# Substitutions in a nanobody against a DUF1904 domain-containing protein

The nanobody covers a surface of the DUF1904 domain-containing protein made mostly of loops, where aromatic side chains lie among acidic and basic ones. All structures and binding changes described here are computational predictions, not experimental observations.

Target sequence: MPQIKIRGINENDICKISEKMINDLVEAVKCPRDYFEIECIKSVAIRDGKIADVYPFVEVAWFDRGQEVQDIVARIITDSIRNNLDVESMDLAFTVFEKEKYYENGEHF

Starting nanobody: QVQLVETGGGLVQAGGSLRLSCAASGRTSRILAMAWFRQAPGTEREFVALIKWGGDTNYADSVKGRFVISRDNDKNMAYLQMNSLKSEDTAIYYCGADMTGSGDDLVTEKAYAYWGQGTQVTVSS

Structure prediction before any mutation:
């Protein structure tokens, strides 16, 4: 179950691009549309004792599908954000779940 | 959570055909692959066939050319068309669901998080 957590980008801007981004992800991963969940994380950056702007950052938490699929997913998300929202730079990282550490209603996979 | 119910089992003579159905309910939008396994008395549960969300299939060598797996994603159904049945096909047939889409070996029962209770297929000579 892929979870896409986005920091440093306005949620209204993500709403604008999310439908096409999910379409592209679904085609690349071959999964149902609601398999992906997108969440915008409200946060505050602290730099040198002051409140600062949050650097754009995306975490994709999922079960491993190999490097080739992972590279494709990273490119889709990055291009969707940078090309459509005038975001100059951003970071993206994957967190890989293990079945025995992922629980649904108290039972692991 | 997902619940799976198998139907369509029964008694059939050798050379005959049966069609098994697996109905999924609950949180079915998370099912990436569905599979059939079978178990005869005194044996381990063995892989029969699988079908991925995108339609890709895989079959055990013992059933290739005789069995066809299909799925209807809108109805949350998987089907196993069994043709040219042999006495060796006698078993309880179980439907399994893969919820993760991970790189696990889908021909092993460990890949499947949810299982039905099974349906008996008996092939008489």
């Amino acid at each position: 179950m892929p979870q896409i957590k986005i920091r440093g980008i306005n949620e209204n801007d993500i709403c604008k691009i999310s439908e096409k981004m999910i379409n592209d992800l679904v085609e690349a991963v071959k999964c149902p549309r609601d398999y992906f969940e997108i969440e915008c994380i409200k946060s505050v950056a602290i730099r040198d004792g002051k409140i600062a702007d949050v650097y754009p950052f995306v975490e994709v938490a999922w079960f491993d599908r190999g490097q080739e699929v992972q590279d494709i997913v990273a490119r889709i998300i990055t291009d969707s954000i940078r090309n459509n929202l005038d975001v100059e730079s951003m970071d993206l990282a994957f967190t890989v779940f293990e079945k025995e550490k992922y629980y649904e209603n108290g039972e692991h996979f | 959570q997902v619940q799976l119910v198998e139907t369509g089992g029964g008694l059939v003579q050798a050379g005959g055909s049966l069609r098994l159905s697996c109905a999924a309910s609950g949180r079915t939008s998370r099912i990436l692959a569905m599979a059939w396994f079978r178990q005869a008395p005194g044996t381990e549960r063995e892989f029969v066939a699988l079908i991925k969300w995108g339609g890709d299939t895989n079959y055990a060598d013992s059933v290739k050319g005789r069995f066809v797996i299909s799925r209807d994603n809108d109805k949350n159904m998987a089907y196993l068309q069994m043709n040219s049945l042999k006495s060796e096909d006698t078993a309880i047939y179980y439907c399994g669901a893969d919820m993760t889409g991970s790189g696990d070996d889908l021909v092993t029962e460990k890949a499947y998080a949810y299982w039905g209770q099974g349906t008996q297929v008996t092939v008489s000579s």

Numbering is sequential along each chain rather than following an antibody scheme. Initially, CDR1 meets target Met1, Cys31, Asp34, Tyr35, Glu37 and Glu104, while CDR2 lies against target Lys30 to Pro32. CDR3 reaches target Tyr35, Phe63 to Arg65, Lys99, Glu104 and Phe109. Each design is made from and compared with the current lead, beginning with the starting nanobody.

## 1. D104Y

With D104Y, predicted binding is reduced. Binder Asp104 in CDR3 forms a salt bridge with target Lys99, which a neutral tyrosine cannot replace. Losing that pairing may be the cost, although the variant cannot be placed reliably on the target.

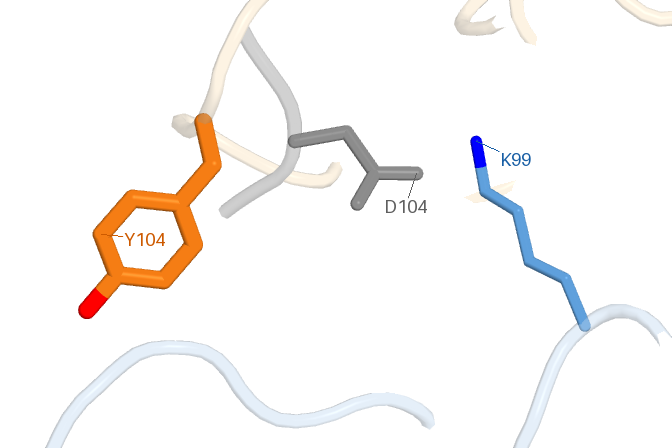
D104Y laid onto the earlier pose, with the old side chain in gray, the new one in orange and target Lys99 in blue. In every panel, a dashed line is a polar contact in that particular model; only those that persist from model to model count as bonds in the text.

## 2. S102I

S102I leaves predicted binding essentially unchanged. Binder Ser102 in CDR3 only grazes target Phe63, Asp64 and Lys99, whereas isoleucine rests against the phenylalanine and lysine. The added nonpolar contact brings no evident benefit and is not kept.

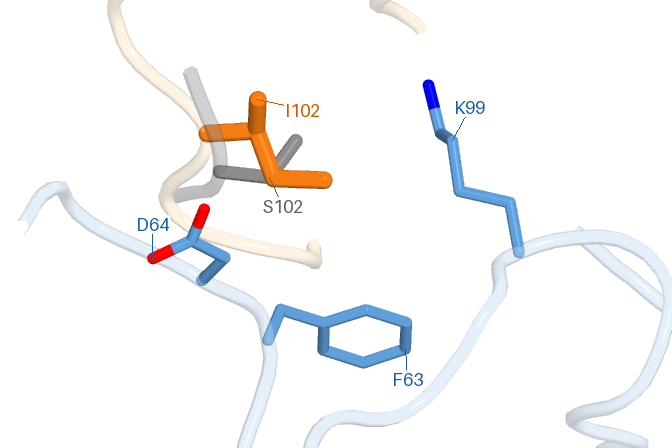
S102I beside target Phe63, Asp64 and Lys99.

## 3. S29D and L32E

Together, S29D and L32E come out level with the current lead in the prediction. In CDR1, Asp29 trades serine's hydrogen bond to target Asp34 for a close approach of like charges. Binder Glu32 loses leucine's contact with target Cys31, stays against target Tyr35 and forms a salt bridge with target Arg65. Binder Asp98 also pairs with target Lys99. Gains and losses may cancel, and neither substitution is kept.

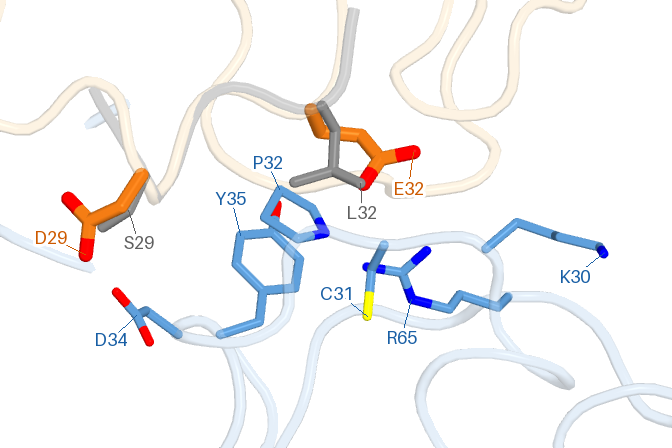
L32E and S29D near target Cys31, Asp34, Tyr35 and Arg65.

## 4. R27L, W53Q, S102G and D104E

The modelled interaction gets weaker with R27L, W53Q, S102G and D104E. The binder gives up Arg27, which pairs with target Glu104, and the Trp53 ring, which covers target Lys30, Cys31 and Pro32. It also loses a lightly engaged serine and lengthens the acid facing target Lys99. No dependable pose emerges, and no single substitution can be blamed.

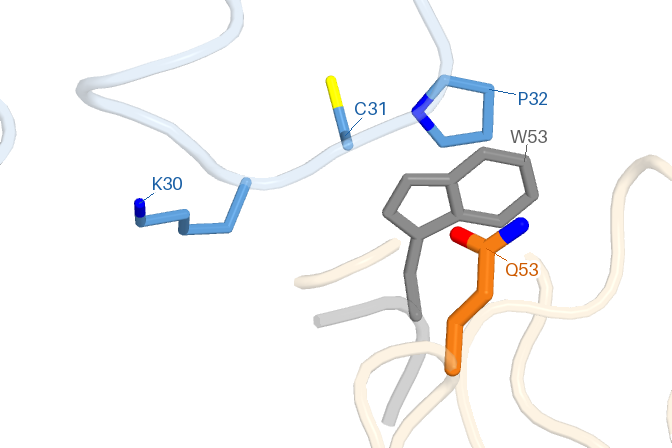
W53Q with target Lys30, Cys31 and Pro32.

## 5. T100L

T100L is predicted to be harmless, without improving on the current lead. Like threonine, leucine at this CDR3 position touches target Phe63 and Phe109 and makes a backbone hydrogen bond to target Tyr35. The bond to target Arg65 and the contact with target Lys99 disappear, as does the bond from binder Ala111 to that lysine. These seem dispensable here.

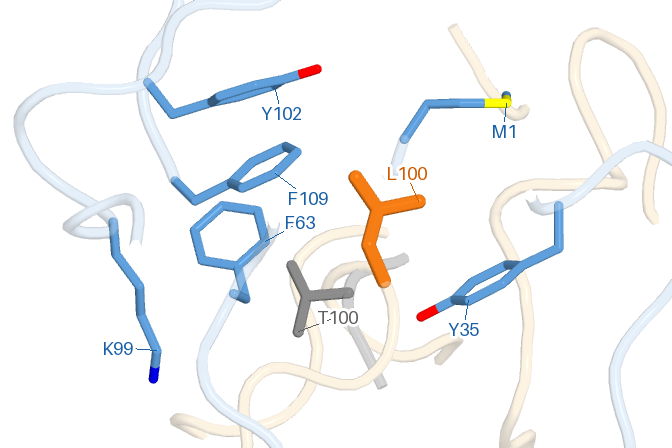
T100L among target Tyr35, Phe63, Lys99 and Phe109.

## 6. L32V

Predicted affinity holds steady with L32V, so the current lead stands. The shorter side chain loses target Cys31 but still reaches target Tyr35, and binder Ser29 settles against target Asp34. Leucine, glutamate and valine all preserve the tyrosine contact, which may be the more useful one.

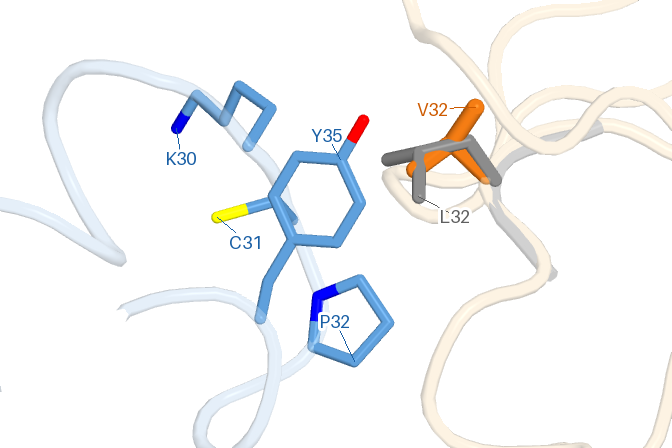
L32V near target Cys31 and Tyr35.

## 7. S29W

S29W comes out ahead in the prediction and becomes the current lead. Serine's hydrogen bond to target Asp34 gives way to packing by the tryptophan ring, while binder Ala111 loses its backbone bond to target Lys99. The broad ring plausibly buries enough surface to outweigh a polar bond that competes with water.

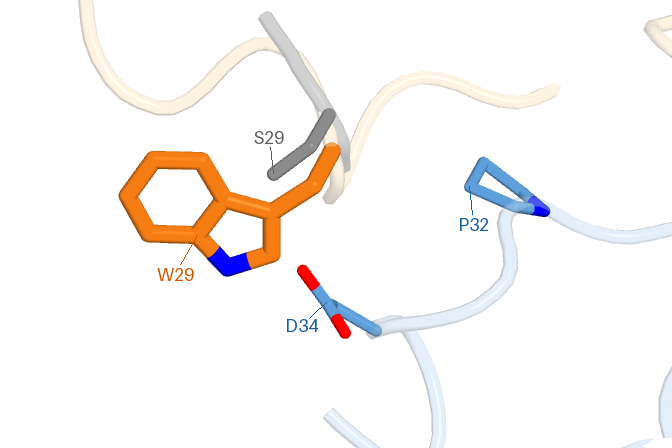
S29W beside target Pro32 and Asp34.

## 8. M99L

M99L makes no appreciable difference to predicted binding and is set aside. Leucine retains this CDR3 position's backbone hydrogen bond to target Tyr35 but lacks methionine's contact with target Phe109. The backbone therefore seems to matter more than the side chain.

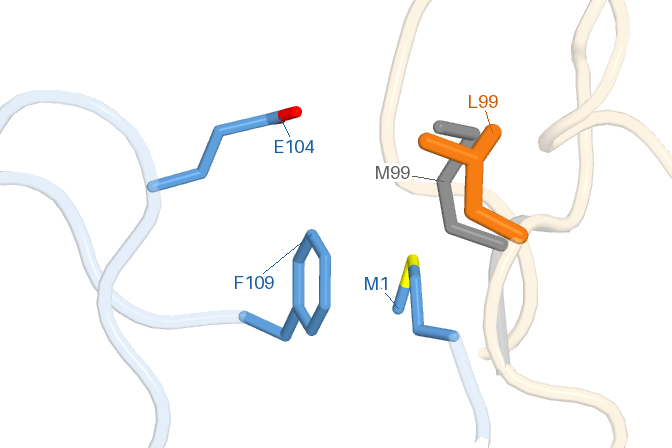
M99L with target Met1, Glu104 and Phe109.

## 9. R27S, R30D, D104V and A113G

Combining R27S, R30D, D104V and A113G makes predicted affinity fall sharply. In the current lead, binder Arg27 pairs with target Glu104, binder Arg30 with target Glu37 and Glu104, and binder Asp104 with target Lys99. Binder Ala113 touches target Phe109. Removing these side chains and placing an acid near the glutamates probably spoils the charge match, but the variant has no reliable pose to confirm this.

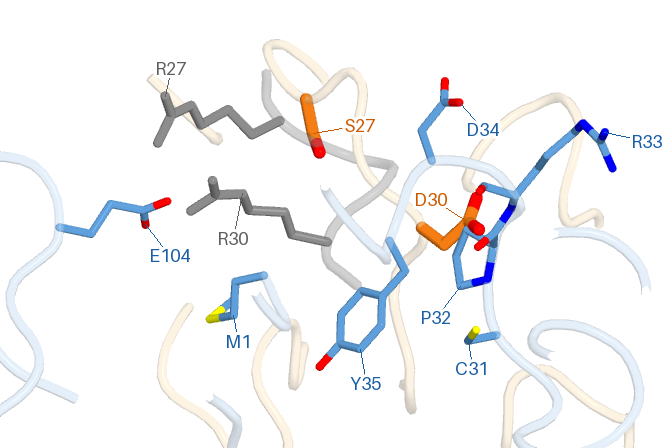
R30D and R27S laid onto the earlier pose near target Met1, Asp34, Tyr35 and Glu104.

## 10. R30K

With R30K, the modelled interaction is about as strong as before, and the current lead stays. Lysine keeps arginine's contact with target Met1 but not its salt bridges to target Glu37 and Glu104. Those bridges appear to add little, at least while the positive charge remains.

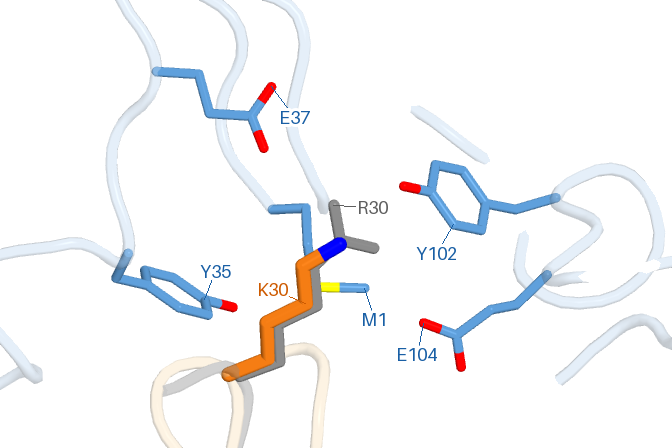
R30K near target Met1, Glu37 and Glu104.

## 11. R30D, T100L, G101I and A113F

The design carrying R30D, T100L, G101I and A113F comes out far behind in the prediction. Its placement is uncertain. An acid again replaces the arginine facing target Glu37 and Glu104. Bulky residues replace binder Gly101, which skims target Tyr35, Asp64 and Arg65, and binder Ala113, next to target Phe109. Because T100L alone is tolerated in design 5, repulsion or crowding from the others is the likelier cause.

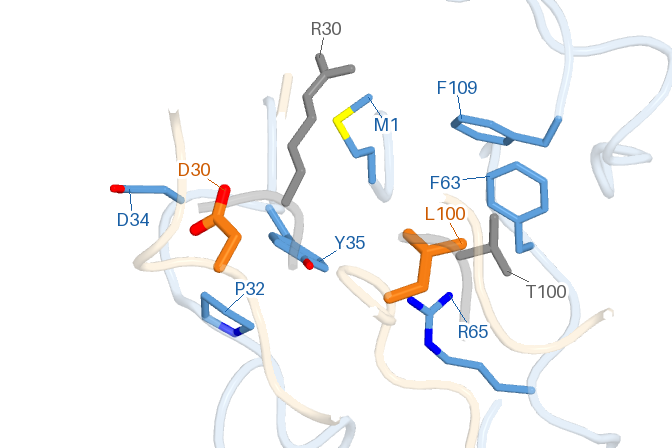
T100L and R30D with target Met1, Tyr35, Phe63, Arg65 and Phe109.

## 12. G54S

G54S is predicted to be neutral and is not retained. Serine in CDR2 leans on target Lys30, which glycine scarcely reaches, and binder Trp53 gains a hydrogen bond to the backbone of target Cys31. The contacts do not explain the lack of benefit.

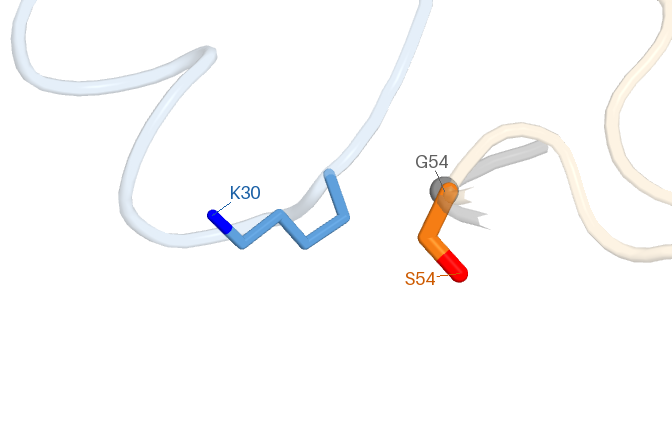
G54S beside target Lys30.

## 13. W29S and G103D

W29S with G103D leaves predicted binding about the same. Binder Ser29 recovers its hydrogen bond to target Asp34. Binder Asp103, unlike the loosely engaged glycine, bonds backbone to backbone with target Asp64 and touches target Arg65. Elsewhere, CDR3 gains polar links to target Arg65 and Lys99, while binder Arg30 loses its bridge to target Glu104. The gains may offset removal of the tryptophan; the current lead keeps Trp29.

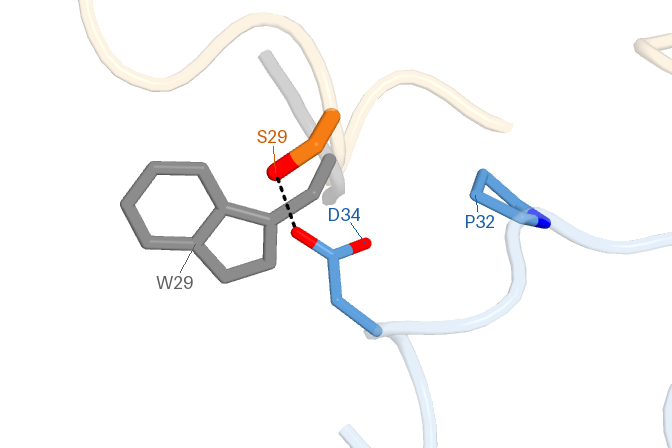
W29S with target Pro32 and Asp34.

## 14. M99A and G103R

M99A and G103R together improve predicted binding, and both are carried forward. Binder Ala99 loses target Phe109 but keeps its backbone bond to target Tyr35. Where glycine made little contact, binder Arg103 lies along target Asp64, Arg65 and Gly66, adding a backbone hydrogen bond and a salt bridge to the aspartate. Binder Tyr114 gains packing on target Glu104, while binder Arg27 and Arg30 lose bridges to target Glu104 and Glu37, respectively. The new arginine is a plausible contributor, but is not tested alone.

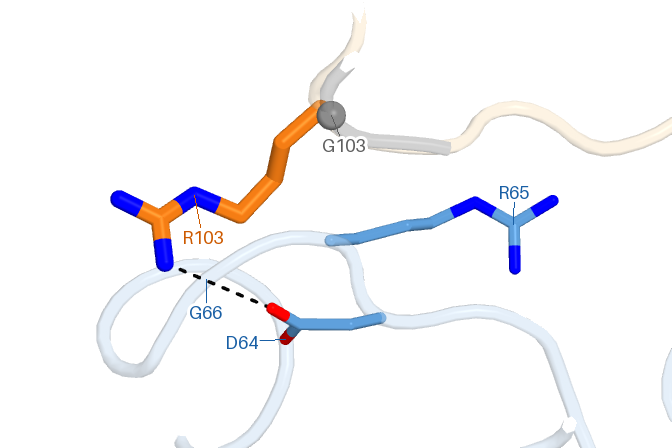
G103R alongside target Asp64, Arg65 and Gly66.

## 15. R103E

R103E has little effect on predicted affinity and is not adopted. Glutamate keeps none of arginine's steady contacts with target Asp64 to Gly66, and binder Asp104 loses its bridge to target Lys99. This tolerance is unexplained by the contacts and cautions against crediting the previous gain to positive charge.

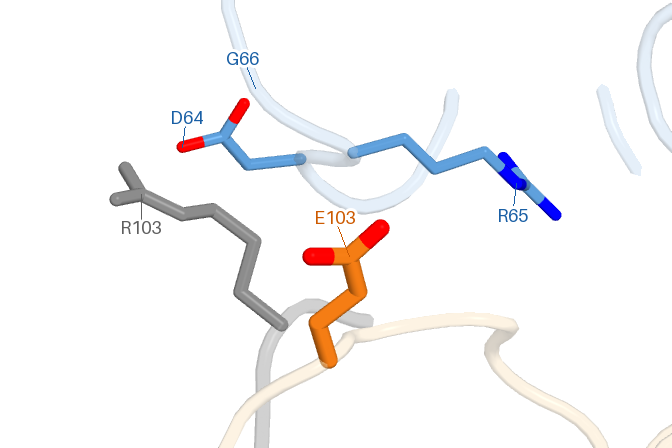
R103E near target Asp64, Arg65 and Gly66.

## 16. A113I

A113I is predicted to be helpful and joins the current lead. Alanine at this CDR3 position touches only target Phe109, whereas isoleucine also reaches target Lys99. The larger aliphatic group probably fills space between the aromatic ring and the lysine's hydrocarbon stem.

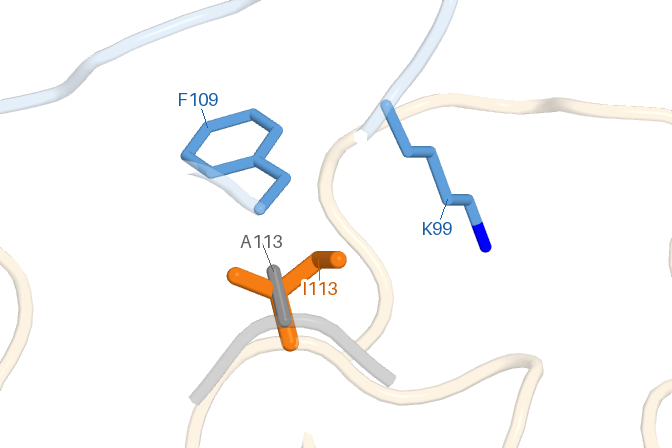
A113I with target Lys99 and Phe109.

## 17. W29S, T100I, R103G and I113A

With W29S, T100I, R103G and I113A, the modelled interaction gets much weaker. Binder Ser29 still touches target Asp34, but Gly103 releases target Asp64 to Gly66 and Ala113 no longer reaches target Lys99. Binder Ile100 keeps threonine's packing without its backbone bonds to target Tyr35 and Arg65. Also lost are the bond from binder Ala99 to target Tyr35 and the bridge from binder Asp104 to target Lys99. Reduced packing and a loosened CDR3 may both contribute.

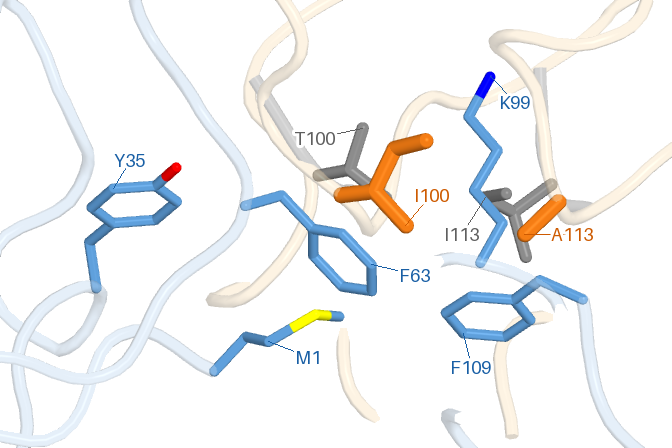
T100I and I113A among target Tyr35, Phe63, Lys99 and Phe109.

## 18. R30L, W53Y, R103L and I113M

After R30L, W53Y, R103L and I113M, predicted affinity rises, making this the current lead. Binder Leu30 keeps target Met1 and exchanges a bridge to target Glu104 for packing on target Tyr35. Binder Tyr53 covers target Lys30 to Pro32 without tryptophan's hydrogen bond to the Cys31 backbone. Binder Leu103 retains only packing on target Asp64 and Arg65, and Met113 only on target Phe109. Target Glu104 gains a backbone hydrogen bond from binder framework residue Gln1 and a renewed bridge from binder Arg27. The benefit cannot be assigned to any one substitution.

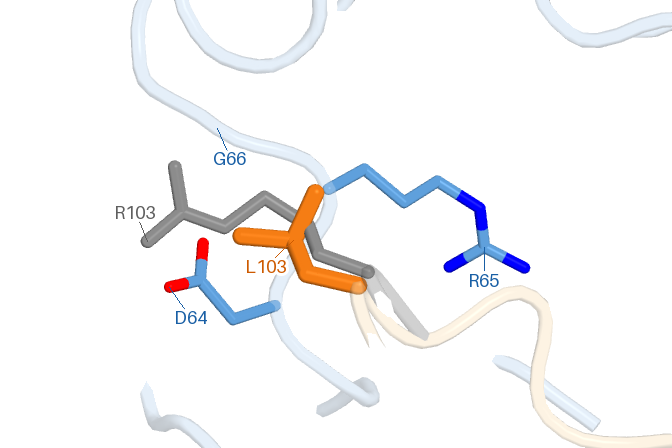
R103L beside target Asp64, Arg65 and Gly66.

## Final design and target preferences

Design 18 is the best overall, carrying S29W, R30L, W53Y, M99A, G103L and A113M relative to the start. Its predicted binding is greatly improved over the starting nanobody, with moderate confidence in the modelled interface.

Final sequence: QVQLVETGGGLVQAGGSLRLSCAASGRTWLILAMAWFRQAPGTEREFVALIKYGGDTNYADSVKGRFVISRDNDKNMAYLQMNSLKSEDTAIYYCGADATGSLDDLVTEKAYMYWGQGTQVTVSS

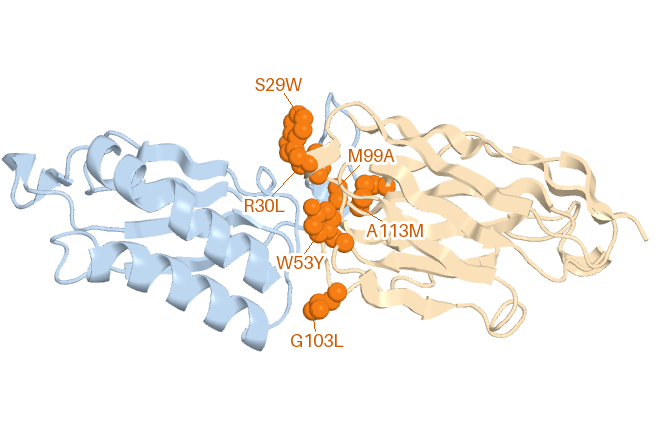
The final complex, with the target in pale blue, the binder in pale orange and side chains that differ from the start as orange spheres.

The predictions favor a CDR3 whose backbone at positions 99 and 100 bonds to target Tyr35, with threonine (or leucine) at 100 against target Phe63 and Phe109. Alanine suffices at binder position 99. Isoleucine or methionine suits position 113, and aspartate at 104 complements target Lys99, although that bridge is not always needed. Binder position 103 accepts long side chains of either charge or none.

In CDR1 and CDR2, the predictions favor tryptophan at 29 against target Asp34, a side chain at 32 that reaches target Tyr35, and an aromatic ring at 53 over target Lys30 to Pro32. Leucine, lysine or arginine at binder position 30 can cover target Met1, while binder Arg27 and Tyr114 provide polar partners for target Glu104.

The predictions disfavor tyrosine at binder position 104. On evidence from combined substitutions only, they also argue against an acid at 30, bulky residues at 101 and 113 together, removing several charge pairs at once, and losing the CDR3 backbone bonds to target Tyr35.